# Edits to a minibinder against peptidase S51 dipeptidase E

The binder covered a largely hydrophobic surface of helix, strands and loops on peptidase S51 dipeptidase E from Candidatus Levybacteria. The target sequence may represent one domain of the protein.

Target: MVTAENISLATAGILYYERYGKFKNKKGLGLVDFELRPHLNSKWFPKVRLPYLKKLAEKIPYSFYAIDDNTAIQVVNNKASVVSEGEWKKFN

Starting binder, 87 residues: GKVSEVKVSKEDVKRLLKDREPLIYDFKSKNKTGRIIAVKIDDRTIVFLAEINGTKIVIRPLPPKKLKDKNVDEVLEAIRKVRKLLN

Computed backbone of the complex, before any changes:
Amino acid sequence: MVTAENISLATAGILYYERYGKFKNKKGLGLVDFELRPHLNSKWFPKVRLPYLKKLAEKIPYSFYAIDDNTAIQVVNNKASVVSEGEWKKFN
Amino acid sequence: GKVSEVKVSKEDVKRLLKDREPLIYDFKSKNKTGRIIAVKIDDRTIVFLAEINGTKIVIRPLPPKKLKDKNVDEVLEAIRKVRKLLN
């Protein structure tokens, strides 16, 4: 069974860090080599803005994409490309 | 071959929403095989991860809204939209 903690580094590692202040991340599906911070600029997640994300990036050793709700990431042959009608930024 | 319809039960979606059990759906379309994974990671966040033949991955969050057991049809529609991105 796949759980949120066992999904690849794309999502659970950053959200776990934000909740618990430490990294506890198992390599889940191993599909990507980056983390994901969704809901960039969302009114429901007011802290997910560039100032916070810059500080987060100083503490997170992995690459991560901050994406808004109009952004998707395609990975083909281990190469990520962003398909977006909104805003995004890669950190690290 | 024909594109198979996404056949995800409402009960699978209820388990995702209520129990935070990840939804995993394997499918076959033409000469492609694929997998859609939906994970509810907090009360307003579902992230979709979808794979075709192990070589194409699309990652997309559902736009945030408060997600409760009654939002089953909205999640089903989001799954159908993710499936379309795997063309």
């Amino acid at each position: 069974m796949v759980t949120a903690e066992n999904i690849s580094l794309a999502t659970a590692g950053i959200l776990y860090y934000e909740r618990y202040g430490k990294f506890k991340n198992k390599k889940g599906l191993g599909l990507v080599d980056f983390e994901l911070r969704p809901h960039l600029n969302s009114k429901w997640f007011p802290k997910v803005r560039l100032p916070y994300l810059k500080k987060l990036a100083e503490k997170i050793p992995y690459s991560f994409y901050a994406i808004d709700d109009n952004t998707a990431i395609q990975v083909v042959n281990n190469k990520a490309s962003v398909v977006s009608e909104g805003e995004w930024k890669k950190f690290n | 071959g024909k594109v198979s319809e996404v056949k995800v039960s409402k009960e699978d979606v209820k388990r995702l929403l209520k129990d935070r059990e990840p939804l995993i759906y394997d499918f076959k379309s033409k000469n492609k095989t694929g997998r859609i994974i939906a994970v509810k990671i907090d009360d307003r966040t579902i992230v979709f991860l979808a794979e075709i033949n192990g070589t194409k991955i699309v990652i997309r969050p559902l736009p945030p809204k408060k997600l409760k057991d009654k939002n089953v049809d909205e999640v089903l529609e989001a799954i159908r939209k993710v499936r379309k991105l795997l063309n």

All structures and effects came from computation, and none was measured experimentally. Each variant was built on, and compared with, the best design so far, called the template. Edits always refer to the binder.

## V39E/I59E/P61Y

What V39E/I59E/P61Y did to predicted binding was weaken it. The original side chains had packed against target I7, F34 and P38/I67, respectively, and the variant could not be placed reliably. Glutamates may have suited those nonpolar patches poorly. The starting design remained the template.

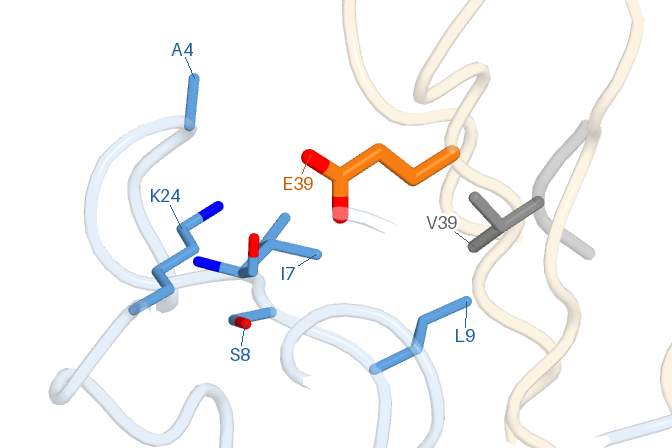
V39E near target A4, I7 and S8, with the old side chain gray, the new one orange and target residues blue. These views use one predicted model apiece and draw its polar contacts as dashes; a bond that most other predictions lack is treated as absent in the text.

## I52S/T55K/P61A

The predicted consequence of I52S/T55K/P61A was stronger binding, and this variant became the template. Position 52 made no lasting contact, and position 55 still only brushed target V75, V76 and N77. A61 kept proline's packing on target P38 but not on I67, while binder R44 gained a backbone hydrogen bond to target H39. No single edit could be credited.

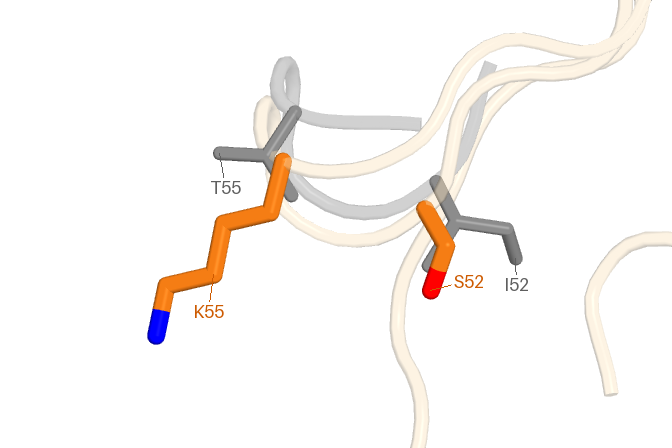
T55K and I52S, with no target residue close enough to be drawn.

## I57T/V58I/I59K

Next to the template, the I57T/V58I/I59K variant was predicted to bind far worse. Binder I57 and I59 had formed backbone hydrogen bonds with target V75 and I73, with I59 also resting on target L36. No dependable binding mode remained, perhaps because polar side chains suited this hydrophobic strand pairing poorly.

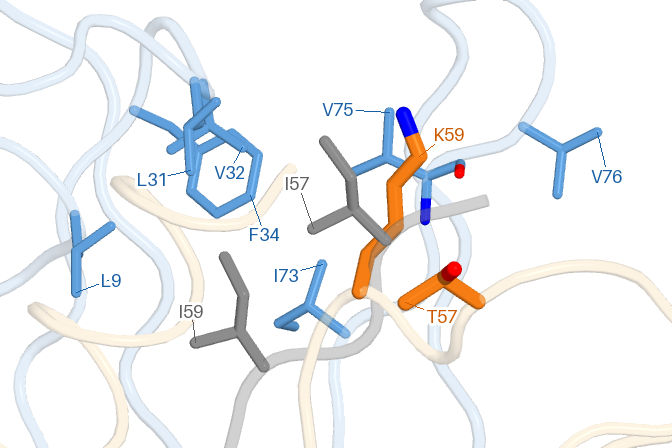
I59K and I57T laid onto the earlier pose, near target L31, F34, I73 and V75.

## I37T/R44N/A61G

In the model, I37T/R44N/A61G moved binding downward from the template. N44 still packed on target F45 but lacked arginine's backbone hydrogen bond to H39. Glycine, having no side chain, gave up the packing on target P38, while position 37 only grazed the target before and after. Either loss could have contributed.

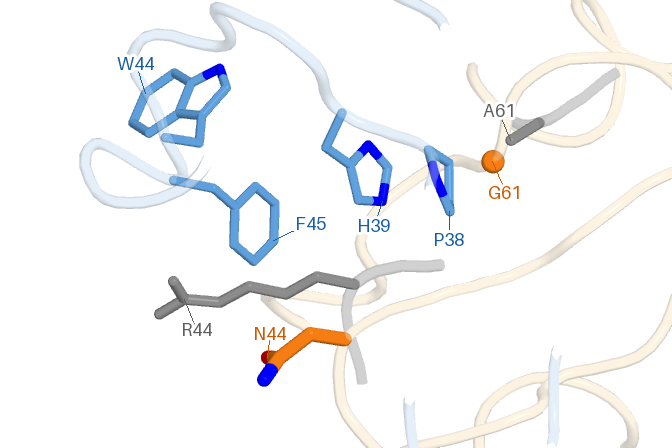
R44N and A61G beside target P38, H39, W44 and F45.

## I57V

The binder with I57V was a weaker predicted hit than the template. I57 had hydrogen-bonded through its backbone to target V75, whereas V57 merely skimmed target I73 and Q74. Although valine is only one carbon smaller, isoleucine's extra reach may have helped hold the strands together.

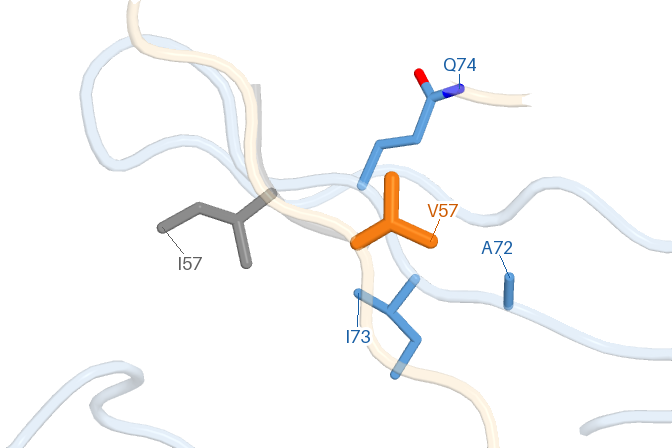
I57V near target A72, I73 and Q74, with the old binder laid onto the new pose.

## E51Q/K55Y/I57F

The modelled effect of E51Q/K55Y/I57F was to weaken binding, and the variant's position on the target was uncertain. E51 and K55 had made little or no contact, so suspicion fell on position 57, where an aromatic ring may have disturbed the pairing with target V75.

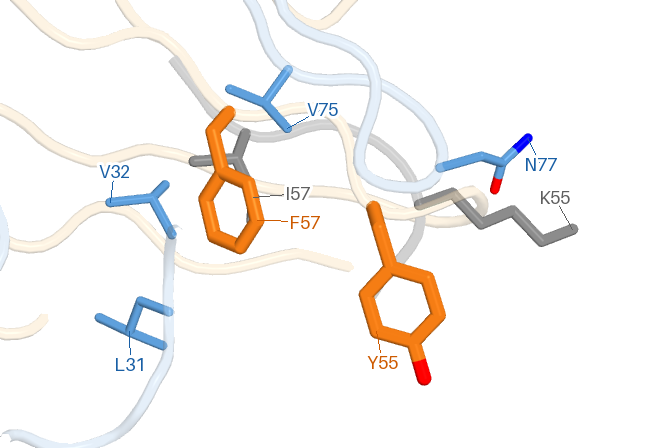
I57F and K55Y near target L31, V32, V75 and N77.

## R20W/R44H/L49K

R20W/R44H/L49K resulted in much weaker predicted binding, with no trustworthy pose. R20 had scarcely reached target A4, but R44 had engaged target H39 and F45, and L49 had packed on target L31. A charge against that leucine was one plausible cause.

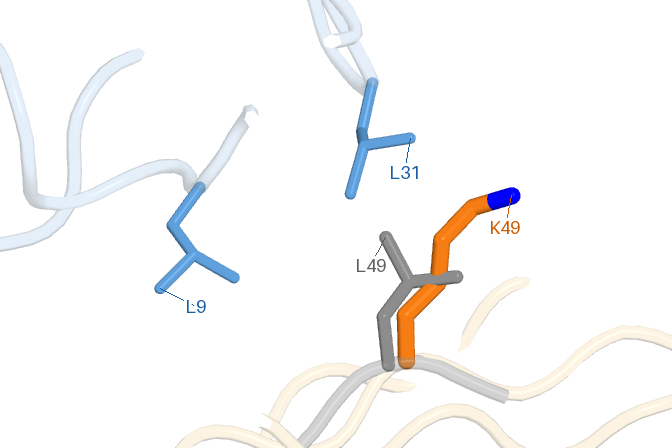
L49K near target L9 and L31.

## E21T/D43E/P63M

Compared with the template, the E21T/D43E/P63M variant bound better in the model and replaced it. Positions 21 and 43 had no persistent contact before or after. Proline 63 had packed on target D69, whereas methionine reached target H39, W44 and F45 and made a backbone hydrogen bond to D69. A flexible nonpolar chain plausibly suited this aromatic cluster, although P63M was not tested alone. Binder T45 and V47 also gained packing on target P38 and T11, respectively.

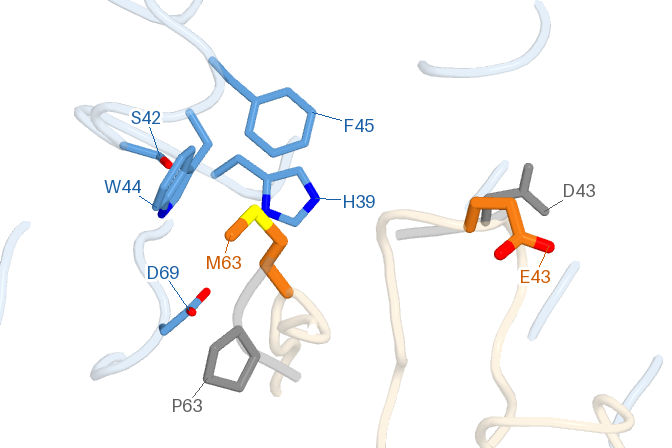
P63M and D43E near target H39, W44, F45 and D69.

## V39F/T45Y/V47Q

Predicted binding fell far below the template's after V39F/T45Y/V47Q, and no clear complex emerged. The valines had covered target A4, I7 and T11, while T45 had packed on target P38 and hydrogen-bonded to H39. All three replacements were larger and may have crowded a close fit.

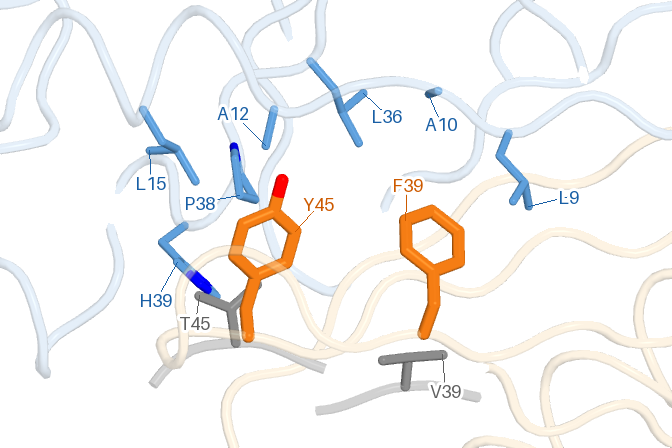
T45Y and V39F near target L15, L36, P38 and H39.

## P22W/I37Y/M63Q

The P22W/I37Y/M63Q binder was a much weaker computed hit than the template. Q63 kept methionine's contacts and added a hydrogen bond to target S42. However, W22 took over the packing on target V2 and I7 from position 37, where tyrosine now lay against target L29. The binder shifted and its I59 left target L36, suggesting that the new rings had displaced it.

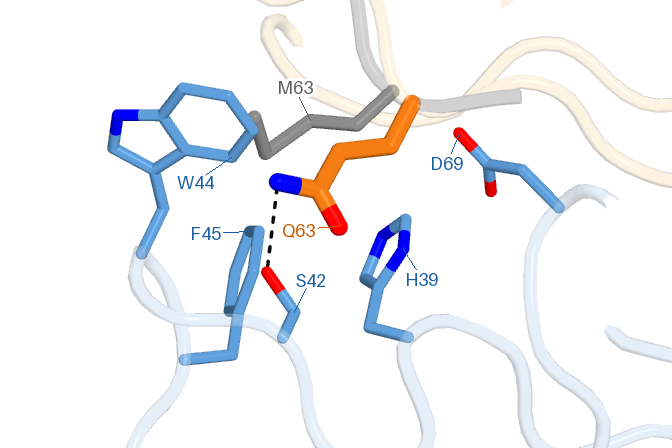
M63Q among target H39, S42, W44, F45 and D69.

## K81R

What K81R did to modelled binding was weaken it greatly. Neither residue at this helical position held a steady contact, yet binder V47 lost its packing on target T11, as did I59 on target L36. The local contacts did not explain so large an effect from an edit that conserved charge.

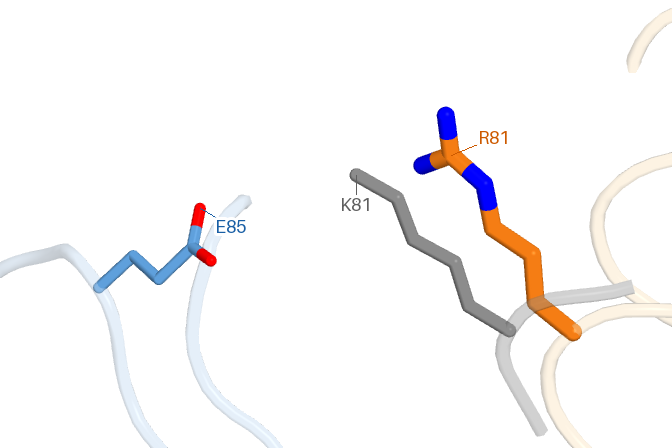
K81R near target E85.

## R35Y/A61W/M63L

The expected consequence of R35Y/A61W/M63L was far weaker binding, with the pose unresolved. R35 had lightly touched target V2, A61 had sat just off target P38 and I67, and M63 had lain against the aromatic cluster. Tryptophan may have been too large for position 61, in keeping with the earlier tyrosine variant, though neither ring was tested alone.

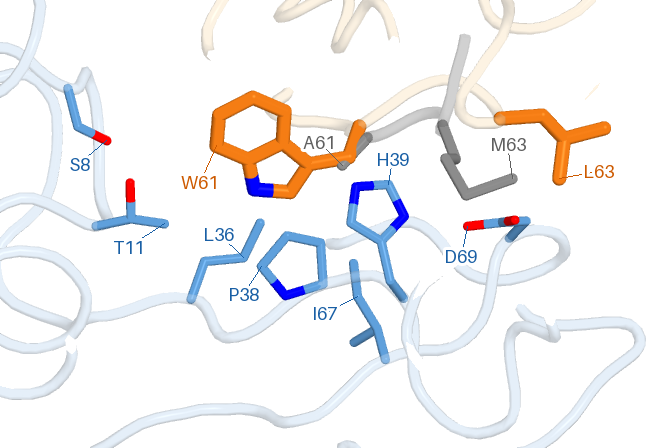
M63L and A61W near target P38, H39, I67 and D69.

## L49K

Beside the template, the L49K variant was predicted to bind far worse and could not be positioned with confidence. Leucine had packed between target I7 and L31, where lysine's charge would probably have been costly to bury. This edit alone could thus have accounted for the R20W/R44H/L49K result.

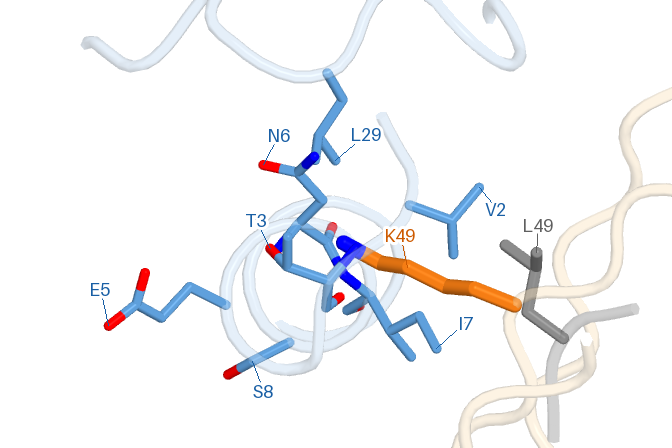
L49K laid onto the earlier pose, near target V2, I7 and L29.

## R44V/E51T/V58I

According to the model, R44V/E51T/V58I moved binding sharply downward. V44 kept target F45 but lost the backbone bond to H39, position 51 lost its faint contact with target L31, and I58 packed on target Q74. The pose shifted, bringing binder I46 onto target L15 and H39 but pulling binder I37 and V39 off target I7. Binder R20 also approached target R19, a probable repulsion.

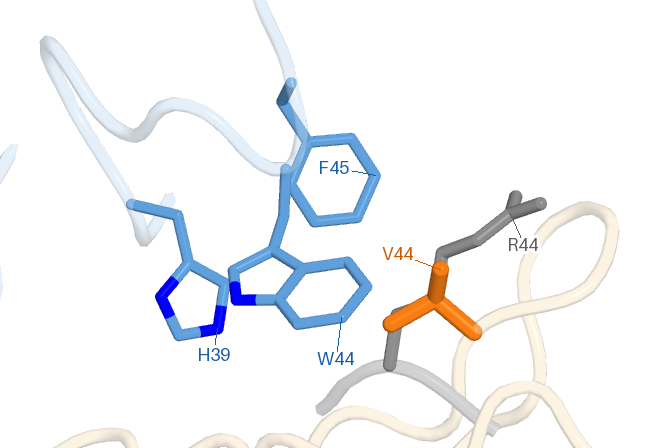
R44V beside target H39, W44 and F45.

## K40P

The binder with K40P was a stronger predicted hit and became the template. Neither residue engaged the target consistently. Elsewhere, binder E51 gained a hydrogen bond to the backbone of target V2, while binder V47 lost its packing on target T11. Proline may have acted indirectly by restricting the backbone.

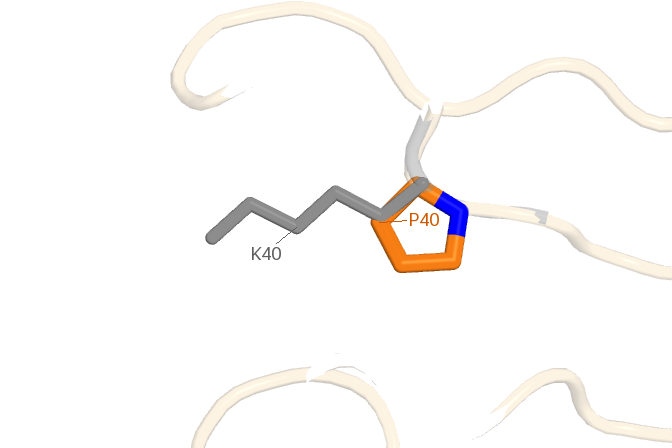
K40P, with no target residue near enough to be drawn.

## R35Y/D42R/K56F

R35Y/D42R/K56F weakened computed binding greatly and left the pose in doubt. R35 had packed on target M1 and V2 and hydrogen-bonded to the V2 backbone, K56 had packed on target V76, and D42 had no regular partner. Both variants containing R35Y fared much worse, but neither isolated it.

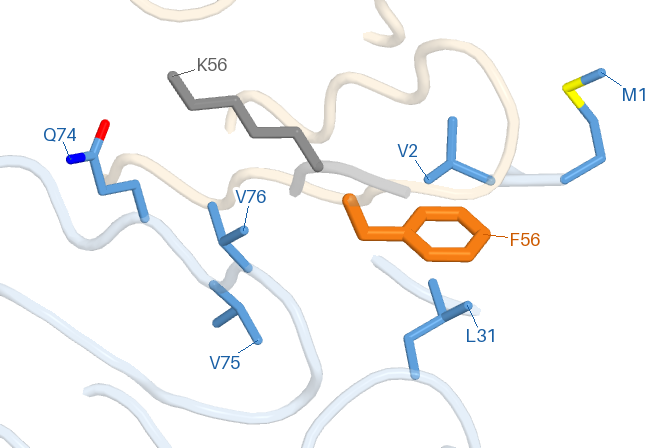
K56F laid onto the earlier pose, near target Q74, V75 and V76.

## I57M/L62E/L85D

The result of I57M/L62E/L85D was much weaker predicted binding, without a credible arrangement of the chains. I57 had packed on target L31 and V32, L62 on target D69, and L85 on target V83. Placing acids beside an aspartate and a valine probably introduced repulsion and removed hydrophobic contact.

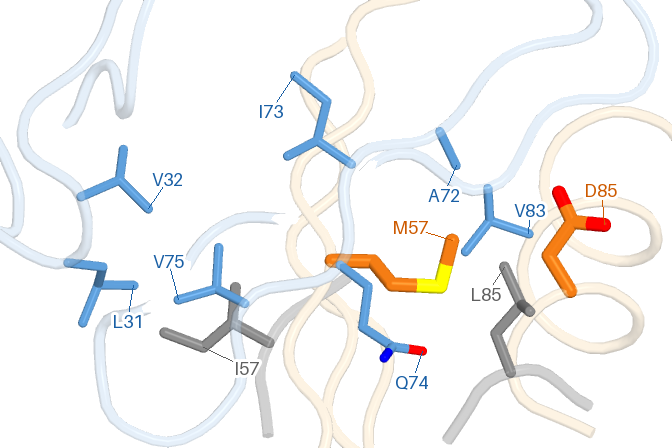
I57M and L85D near target L31, V32, V75 and V83.

## Y25K

Relative to the template, the Y25K variant was expected to bind worse. Position 25 had no stable target contact in either form. Binder I41 gained packing on target L15, but binder I37, R44 and L49 lost contacts with target T3, H39 and V2, respectively. Tyrosine may have supported the binder's own sheet.

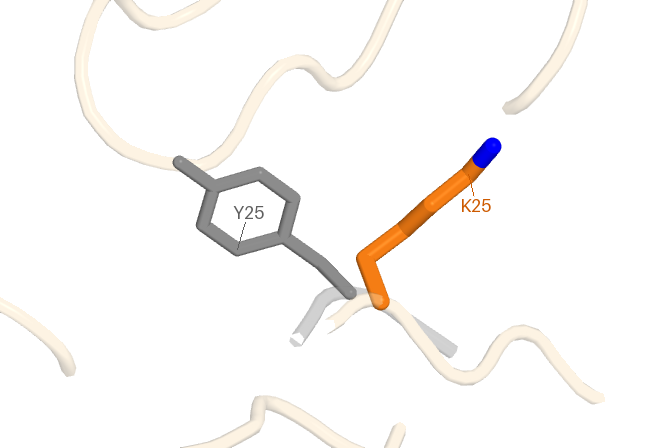
Y25K with the old binder laid onto the new pose and no target residue within drawing range.

## T33K/R44Y/A50G

Modelled binding moved upward after T33K/R44Y/A50G, and the variant became the template. Y44 preserved both the backbone bond to target H39 and the packing on F45, which a ring might suit. Position 33 still lacked steady contact, position 50 lost its slight touch on target V2, and binder I57 left target V32. These contacts did not explain the gain.

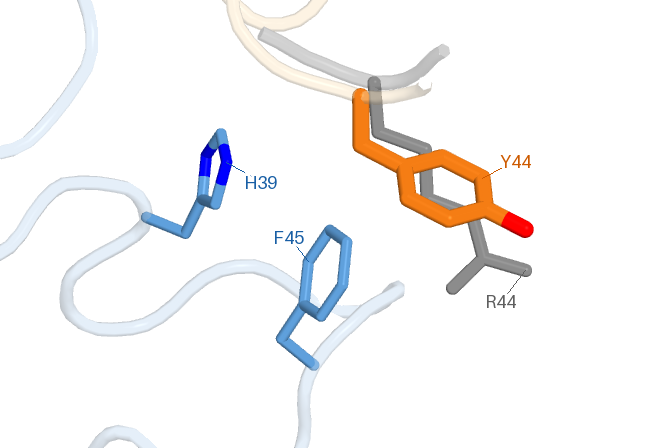
R44Y beside target H39 and F45.

## What the predictions favored on this target

The best design combined E21T/T33K/K40P/D43E/R44Y/A50G/I52S/T55K/P61A/P63M. It was predicted to bind far better than the starting design, through a confidently modelled interface.

Final binder: GKVSEVKVSKEDVKRLLKDRTPLIYDFKSKNKKGRIIAVPIDEYTIVFLGESNGKKIVIRALMPKKLKDKNVDEVLEAIRKVRKLLN

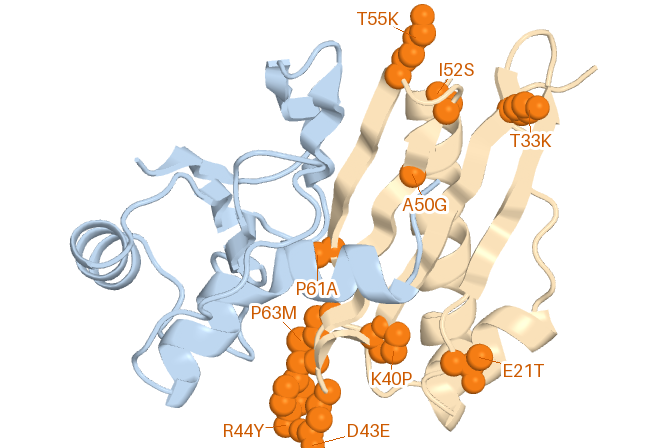
The final complex, with the target pale blue, the binder pale orange and side chains differing from the start as orange spheres.

The predictions favored an aliphatic core. Binder I57 and I59 paired with the backbone of target V75 and I73 while covering L31, F34 and L36, and binder I37, V39, V47 and L49 covered the target's N-terminal stretch, including V2, I7 and T11. At the target's H39/W44/F45 cluster, the favored arrangement was methionine at binder position 63, threonine at 45, and tyrosine or arginine at 44, with a small alanine nearby at 61.

Around this core, binder R35 and E51 hydrogen-bonded to the backbone of target V2, K56 to target Q74, and R60 to the backbone of target D69. Binder K81 formed a salt bridge with target E85, and leucines 62 and 85 packed on target D69 and V83. Away from the interface, proline at 40 and tyrosine at 25 were preferred to lysine.

Single edits argued against lysine at 49, valine at 57 and arginine at 81. Combined edits suggested, less certainly, avoiding charges at 39, 59, 62 and 85 and bulky rings at 35, 37, 39, 45, 57 and 61.